Researcher: The target is a transport-associated protein from Pseudomonadota: MQTRYKLFTFSILLMSILTLSGCENYAEKTHESWVTPPPGAVYDDSTIFARITQAVQSDPVLQGAKVEIKVNDGNVVLSGTVNNEDQLTRVNMHTWIVDGVKKVDNQIVKK

The starting minibinder is: SLADKFLRMLEEFAEENKDEEDLEKVSRRIMRSIFEFLNEHPEEARRSPENRRVMKAILDFARFLAEEAEENGKAYAPEEFLEIFREILEAQ

Structure prediction before any mutation:
């Protein structure tokens, strides 16, 4: 009970910043007529590659990591080097959240 | 269902890690388990609207745990994961 209220409060606050930007941003932009994101992004390999690349490059925690990304038919292969487990986890997360990703083969080596 | 399978994974994880006192190690283990779970499920199971909502909740759960560790230095005990995920799933 106590944990639920505390997590609910933290989840609302954090999800208001992060989830609202993602999920409610769609609802707010398309309110009353369109609740699903438009199919404007074709989920071809080049779009998946670009979105993963942007997410990795935009993450300041990933400074110093060298991430190579290959995408084939929604199958992503990640290679290169990271400096710690936190960087490895974040690269995995950025990859999986991209629509169209079917599988992830992470070959990244921790230095 | 996909949600039931993930909840069972969390229950098994909690039992397997109930005696682990190093919560940062637990945090690394749960992240690995989440990504293995995602790779083990067919893409066709991800096409239904319900399963896509569950997938988003799984990813939001992973993001929540990672951000709590980074921003607050907080790692959660393995027995807390199931309730955290349920709250995230219900908020979808």
């Amino acid at each position: 009970m106590q944990t639920r209220y505390k997590l609910f409060t933290f989840s609302i606050l954090l999800m208001s910043i992060l989830t609202l930007s993602g999920c409610e941003n769609y609802a707010e932009k398309t309110h009353e007529s369109w609740v699903t994101p438009p199919p404007g992004a074709v989920y071809d390999d080049s779009t998946i590659f670009a979105r993963i690349t942007q997410a990795v490059q935009s993450d300041p925690v990933l400074q110093g990591a060298k991430v190579e990304i290959k995408v084939n038919d929604g199958n992503v292969v990640l290679s290169g080097t990271v400096n710690n487990e936190d960087q490895l986890t974040r690269v995995n997360m950025h990859t999986w959240i991209v629509d169209g990703v079917k599988k992830v083969d992470n070959q990244i080596v921790k230095k | 269902s996909l949600a039931d399978k993930f909840l069972r994974m969390l229950e098994e994880f909690a039992e397997e890690n109930k005696d682990e006192e190093d919560l940062e190690k637990v945090s690394r283990r749960i992240m690995r388990s989440i990504f293995e779970f995602l790779n083990e499920h067919p893409e066709e199971a991800r096409r239904s609207p319900e399963n896509r909502r569950v997938m988003k909740a799984i990813l939001d759960f992973a993001r929540f745990l990672a951000e709590e560790a980074e921003e607050n230095g907080k790692a959660y005990a393995p027995e807390e994961f199931l309730e955290i995920f349920r709250e995230i799933l219900e908020a979808q």

Modeller: Every structure and effect described here comes from a computed prediction of the complex, not a measurement.

Researcher: What do the binder changes M31L in helix 2 and A62Y in helix 3 do?

Modeller: The predicted effect is strongly negative. In the starting design, M31 rests against target T89 and A62 grazes target M93, but the variant cannot be placed reliably. A bulky tyrosine may crowd that patch, though either change could be responsible. The starting design remains the baseline.

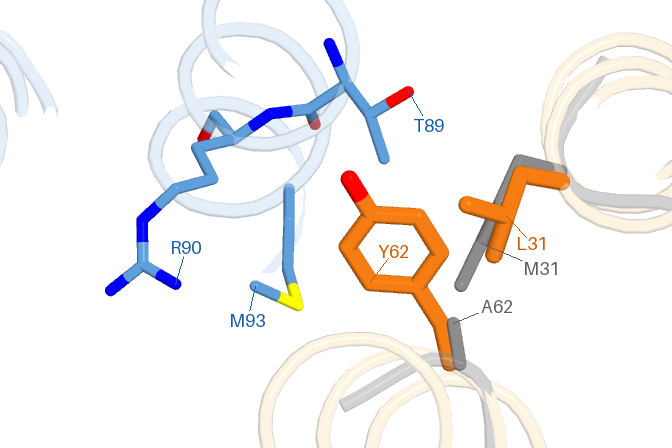
M31L and A62Y are overlaid on the earlier pose near target T89 and M93, with old side chains gray, new ones orange and target residues blue. Throughout, dashed lines are the polar contacts of just the one model drawn; some don't hold up in repeat predictions, and the text doesn't count them.

Researcher: How about F35Y and L38M in helix 2, with E87W in helix 4?

Modeller: Computed binding goes down sharply, leaving no dependable pose. Binder F35 normally lies against target N92, M93 and W96, L38 also meets that tryptophan, and E87 has no stable partner. An added hydroxyl or a more flexible chain may disturb this largely hydrophobic fit.

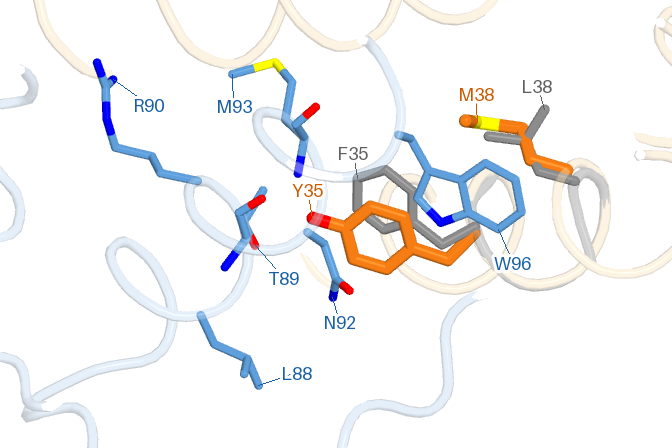
F35Y and L38M are superimposed on the earlier pose beside target N92, M93 and W96.

Researcher: And N39R in helix 2 with K56R in helix 3?

Modeller: That pair is predicted to be very damaging, and the binder's placement becomes uncertain. Its N39 sits against target W96 and hydrogen-bonds to the backbone of target V104, while its K56 makes no lasting contact. Arginine is probably too long to stand in for the short amide.

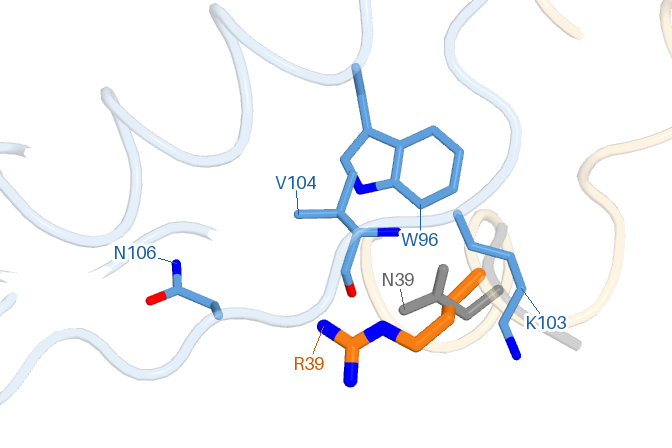
N39R is overlaid on the earlier pose near target W96, K103 and V104.

Researcher: What happens with M55K and F64Y, both in helix 3?

Modeller: Computed binding goes up substantially, and both enter the baseline. Binder M55 has no consistent contact, whereas K55 lies against target W96 and hydrogen-bonds to the backbone of target V101. Lysine suits such a site, offering a hydrocarbon stem to the ring and an amino group to a carbonyl. The pose moves, and binder position 64 loses its contact with target L14. The lysine is a plausible cause, but this round does not separate the two.

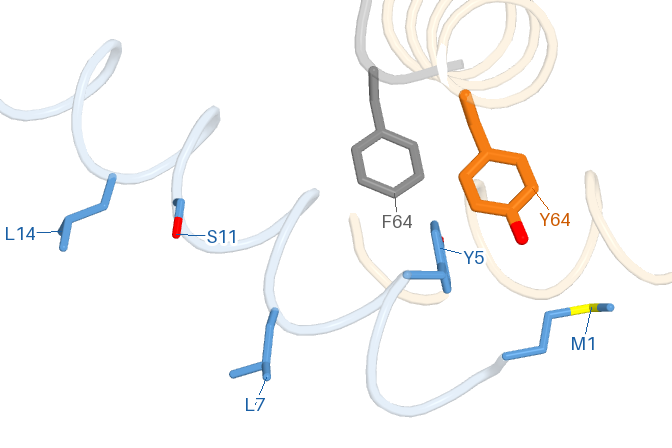
F64Y appears with target Y5, L7, S11 and L14.

Researcher: From that baseline, what about F35L and L38V, plus A91N in helix 4?

Modeller: The predicted effect is heavily negative, with no trustworthy pose. Binder F35 spans target T89, N92, M93 and W96, and L38 adds to the cover on that tryptophan; binder A91 has no regular partner. Shrinking two neighbouring hydrophobic side chains may leave the patch poorly filled.

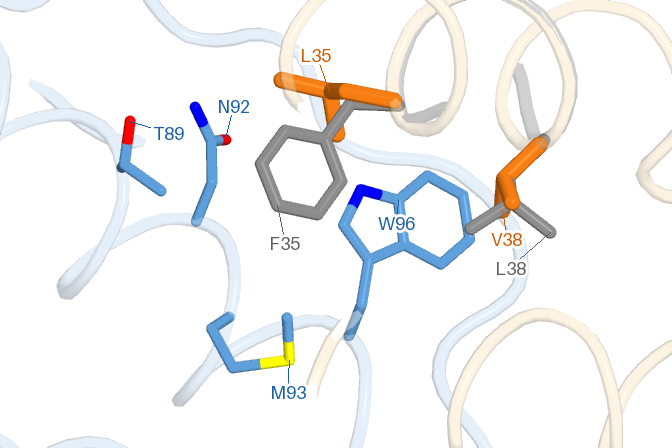
F35L and L38V are set on the earlier pose against target T89, N92, M93 and W96.

Researcher: What if L38V comes with R63A in helix 3 and A77F in a loop?

Modeller: This is predicted to be severely damaging. In the baseline, L38 meets target W96, R63 only brushes target M93 and I97, and A77 makes no stable contact. Shortening the leucine is a suspect, but without a reliable pose the cause stays open.

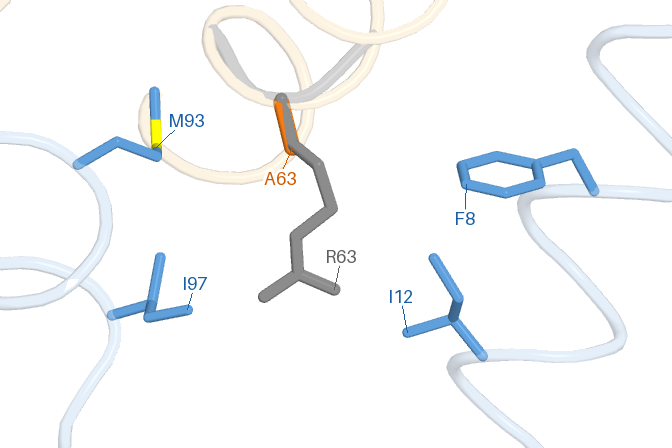
R63A is overlaid on the earlier pose near target M93 and I97.

Researcher: How do K55I and E87R fare?

Modeller: Computed binding drops steeply. Binder I55 keeps neither the contact with target W96 nor the hydrogen bond to target V101, and R87 loses a faint touch on target Q2. As the binder moves, its E43 meets target K102 and its R46 meets target W96, while its P42 leaves target K103. Isoleucine's side chain cannot donate a hydrogen bond, which supports a role for the lysine without isolating it.

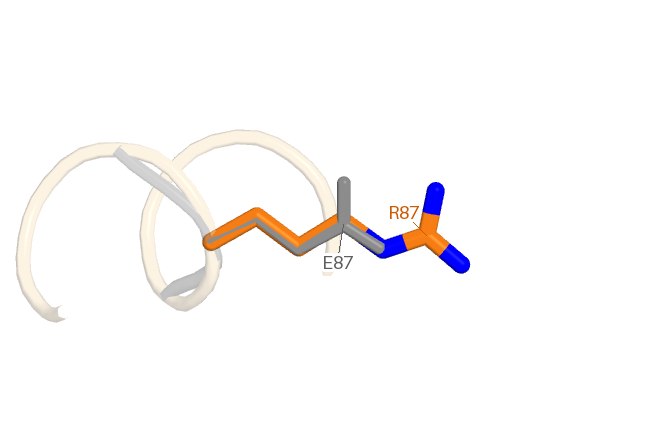
E87R is shown with the old binder laid onto the new pose and no target residue close enough to draw.

Researcher: What about D60I and E67M in helix 3, together with E87Y?

Modeller: Their predicted effect is strongly negative, and no convincing pose emerges. Binder D60 and E87 only skim target L13 and Q2, respectively, and E67 has no steady partner. Those contacts don't explain so large a loss.

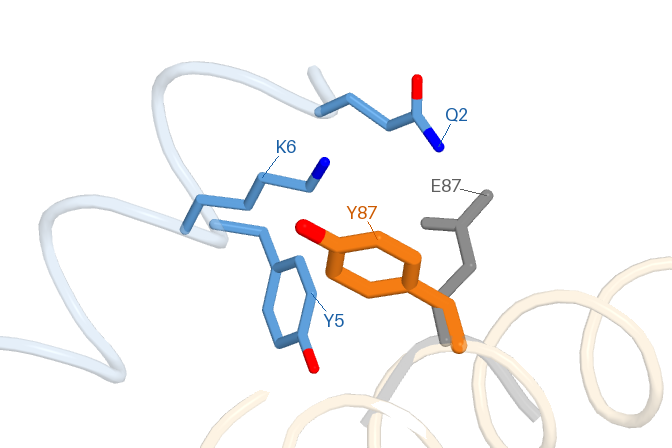
E87Y is superimposed on the earlier pose beside target Q2, Y5 and K6.

Researcher: And R28Y in helix 2 with K74M in a loop?

Modeller: The pair is predicted to be tolerated, with no real gain, so the baseline stands. Despite a shift in pose, Y28 lies against target E85 as the arginine does, and binder position 74 stays unengaged. That contact apparently doesn't require a positive charge.

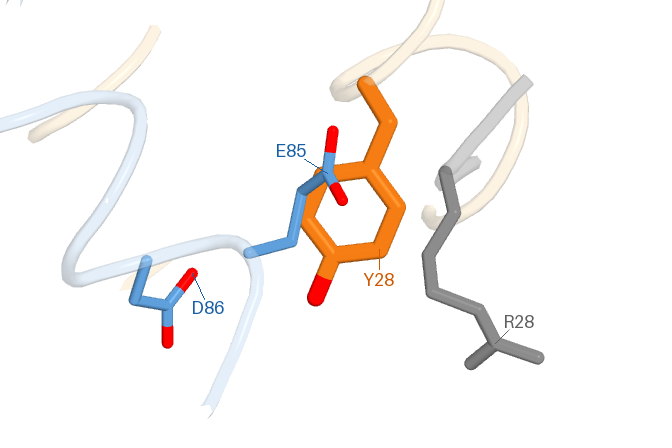
R28Y appears beside target E85 and D86.

Researcher: What does N39R do alone?

Modeller: Computed binding falls a long way, and the binder has no reliable placement. Here the arginine itself is responsible. The likely reason is reach: asparagine fits beside target W96 while bonding to the backbone of target V104, and a long, charged chain may be unable to do both.

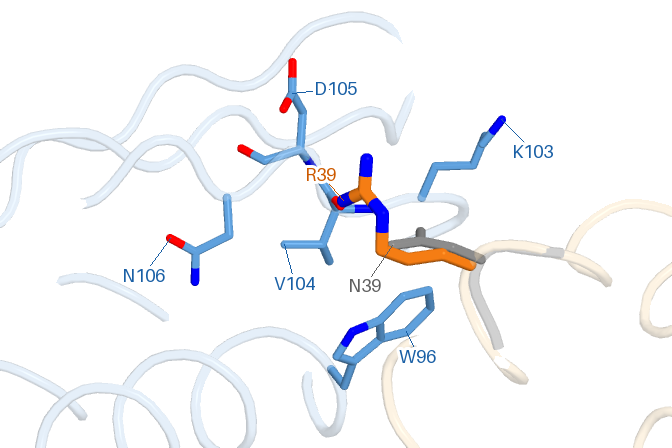
N39R is set on the earlier pose near target W96, V104 and D105.

Researcher: And P42A, in helix 2?

Modeller: It is predicted to be advantageous and joins the baseline. Both proline and alanine touch target K103, so the gain isn't explained by a new partner. Alanine restores a backbone amide hydrogen and favors helices, which may let this stretch settle better as the pose adjusts.

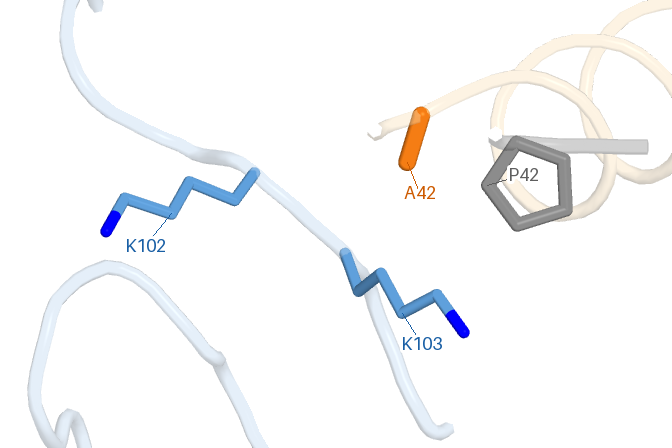
P42A is shown next to target K102 and K103.

Researcher: What comes of L38V with just A91N?

Modeller: The predicted effect is large and negative. Binder V38 still reaches target W96, but the pose moves, parting binder A42 from target K103 and binder A62 from target M93. Position 91 has no stable contact either way. Valine is shorter and less suited to helices than leucine, so it may unsettle the fit, though A91N could contribute.

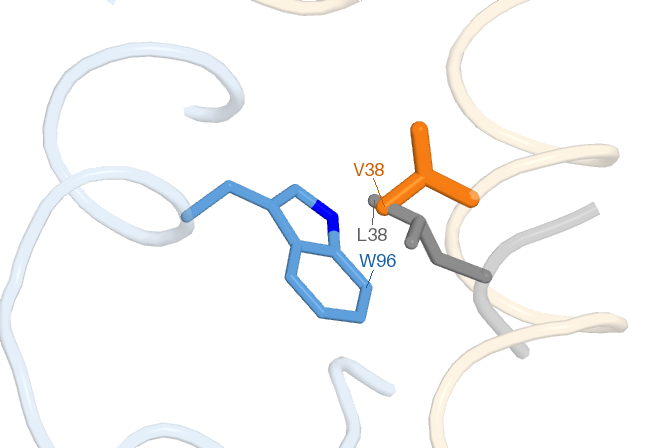
L38V is shown against target W96.

Researcher: How about A66T and A69K in helix 3, with L82I in helix 4?

Modeller: Computed binding goes up, and all three pass into the baseline. In the adjusted pose, binder position 66 gives up a marginal contact with target M93, K69 just reaches target D86, and position 82 remains unengaged. Lysine near aspartate could add some attraction, but such slight contacts don't establish which change helps.

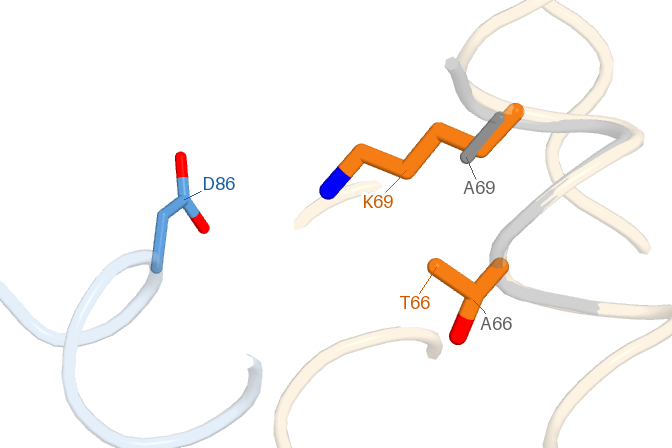
A66T and A69K appear near target D86, with the old binder laid onto the new pose.

Researcher: What does L59V do in helix 3?

Modeller: The predicted effect is about neutral, and the baseline keeps leucine. Valine holds on to target W96 and adds target I97, while the binder shifts so that its R63 meets target M93. This position seems able to accommodate a smaller hydrophobic group.

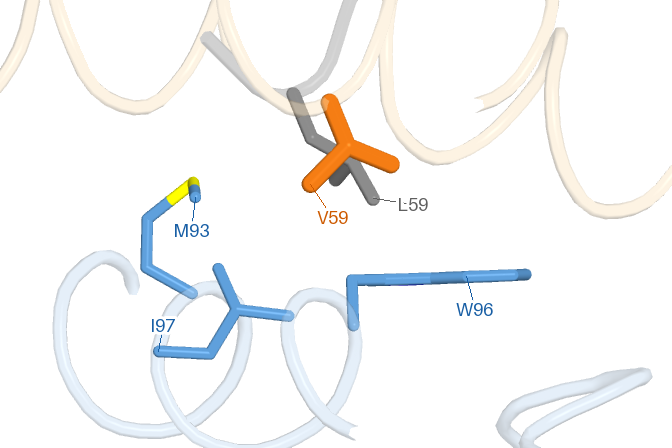
L59V is shown with target M93, W96 and I97.

Researcher: And F35L, with P49E and D60Y in helix 3?

Modeller: That combination is predicted to be highly damaging. Binder L35 retains target T89, N92 and M93 but misses W96, and the altered pose takes binder A42 off target K103. Positions 49 and 60 have no steady contact before or after. The phenyl ring may be needed to reach the tryptophan, although F35L is not isolated here.

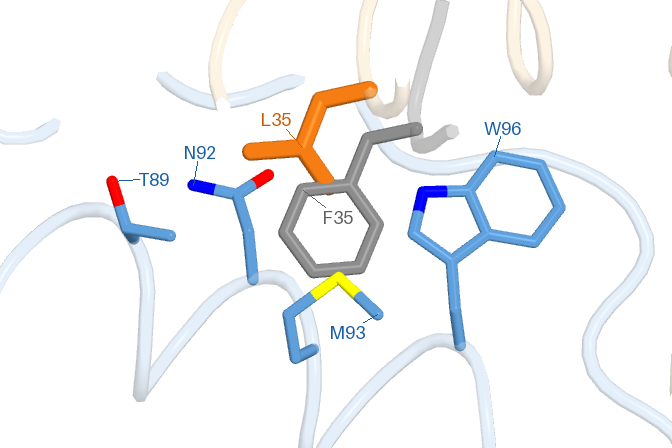
F35L appears among target T89, N92, M93 and W96.

Researcher: What about L38A, with E68D in helix 3 and A91Y?

Modeller: Computed binding goes down, so the baseline is unchanged. Binder A38 still touches target W96 in a shifted pose, and positions 68 and 91 stay unengaged. Thinner cover on the tryptophan may contribute. Yet the loss is milder than in the valine rounds, with different accompanying changes, so size alone doesn't account for it.

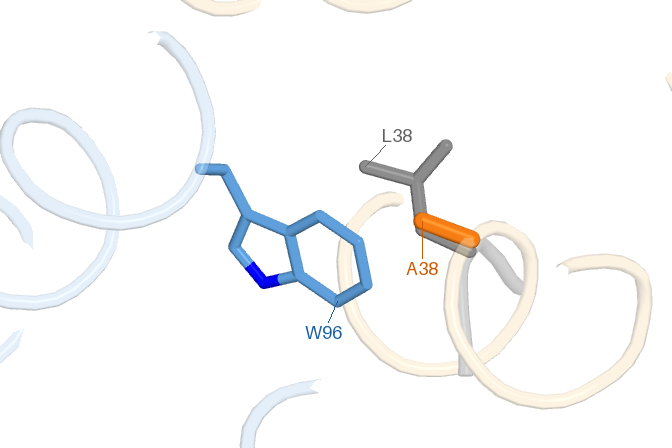
L38A is shown beside target W96.

Researcher: Which design comes out best overall?

Modeller: The one carrying P42A, M55K, F64Y, A66T, A69K and L82I, with a confidently modelled interface and predicted binding far better than at the start: SLADKFLRMLEEFAEENKDEEDLEKVSRRIMRSIFEFLNEHAEEARRSPENRRVKKAILDFARYLTEEKEENGKAYAPEEFIEIFREILEAQ

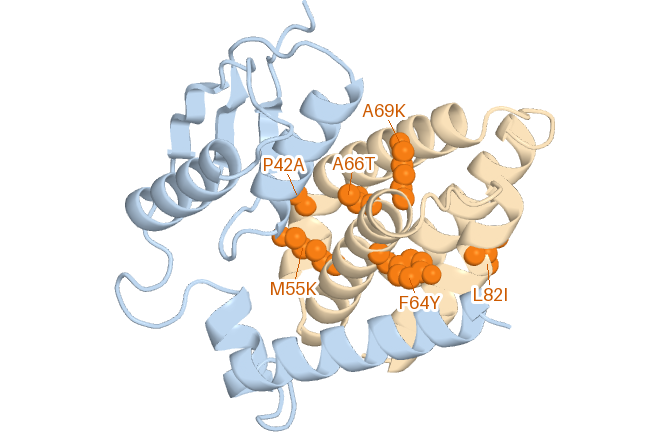
The whole final complex shows the target in pale blue and the binder in pale orange, with side chains that differ from the start as orange spheres.

Researcher: What does this target want from a binder?

Modeller: The predictions favor surrounding target W96 with binder F35, L38, N39, K55 and L59. That means phenylalanine at 35, leucine at 38, and either leucine or valine at 59. Asparagine at 39 and lysine at 55 combine packing with hydrogen bonds to the target backbone, at V104 and V101 respectively.

Nearby, binder M31 covers target T89 and M93, and binder A62 also meets that methionine. Salt bridges join binder R32 to target E85 and binder E70 to target R90, though no round probes them. Alanine is preferred to proline at binder position 42, while 28 accepts arginine or tyrosine.

The predictions argue most directly against arginine at 39. They also disfavor combinations that replace F35, L38 or K55, pair M31L with A62Y, or remove the binder's acidic D60, E67 and E87 together.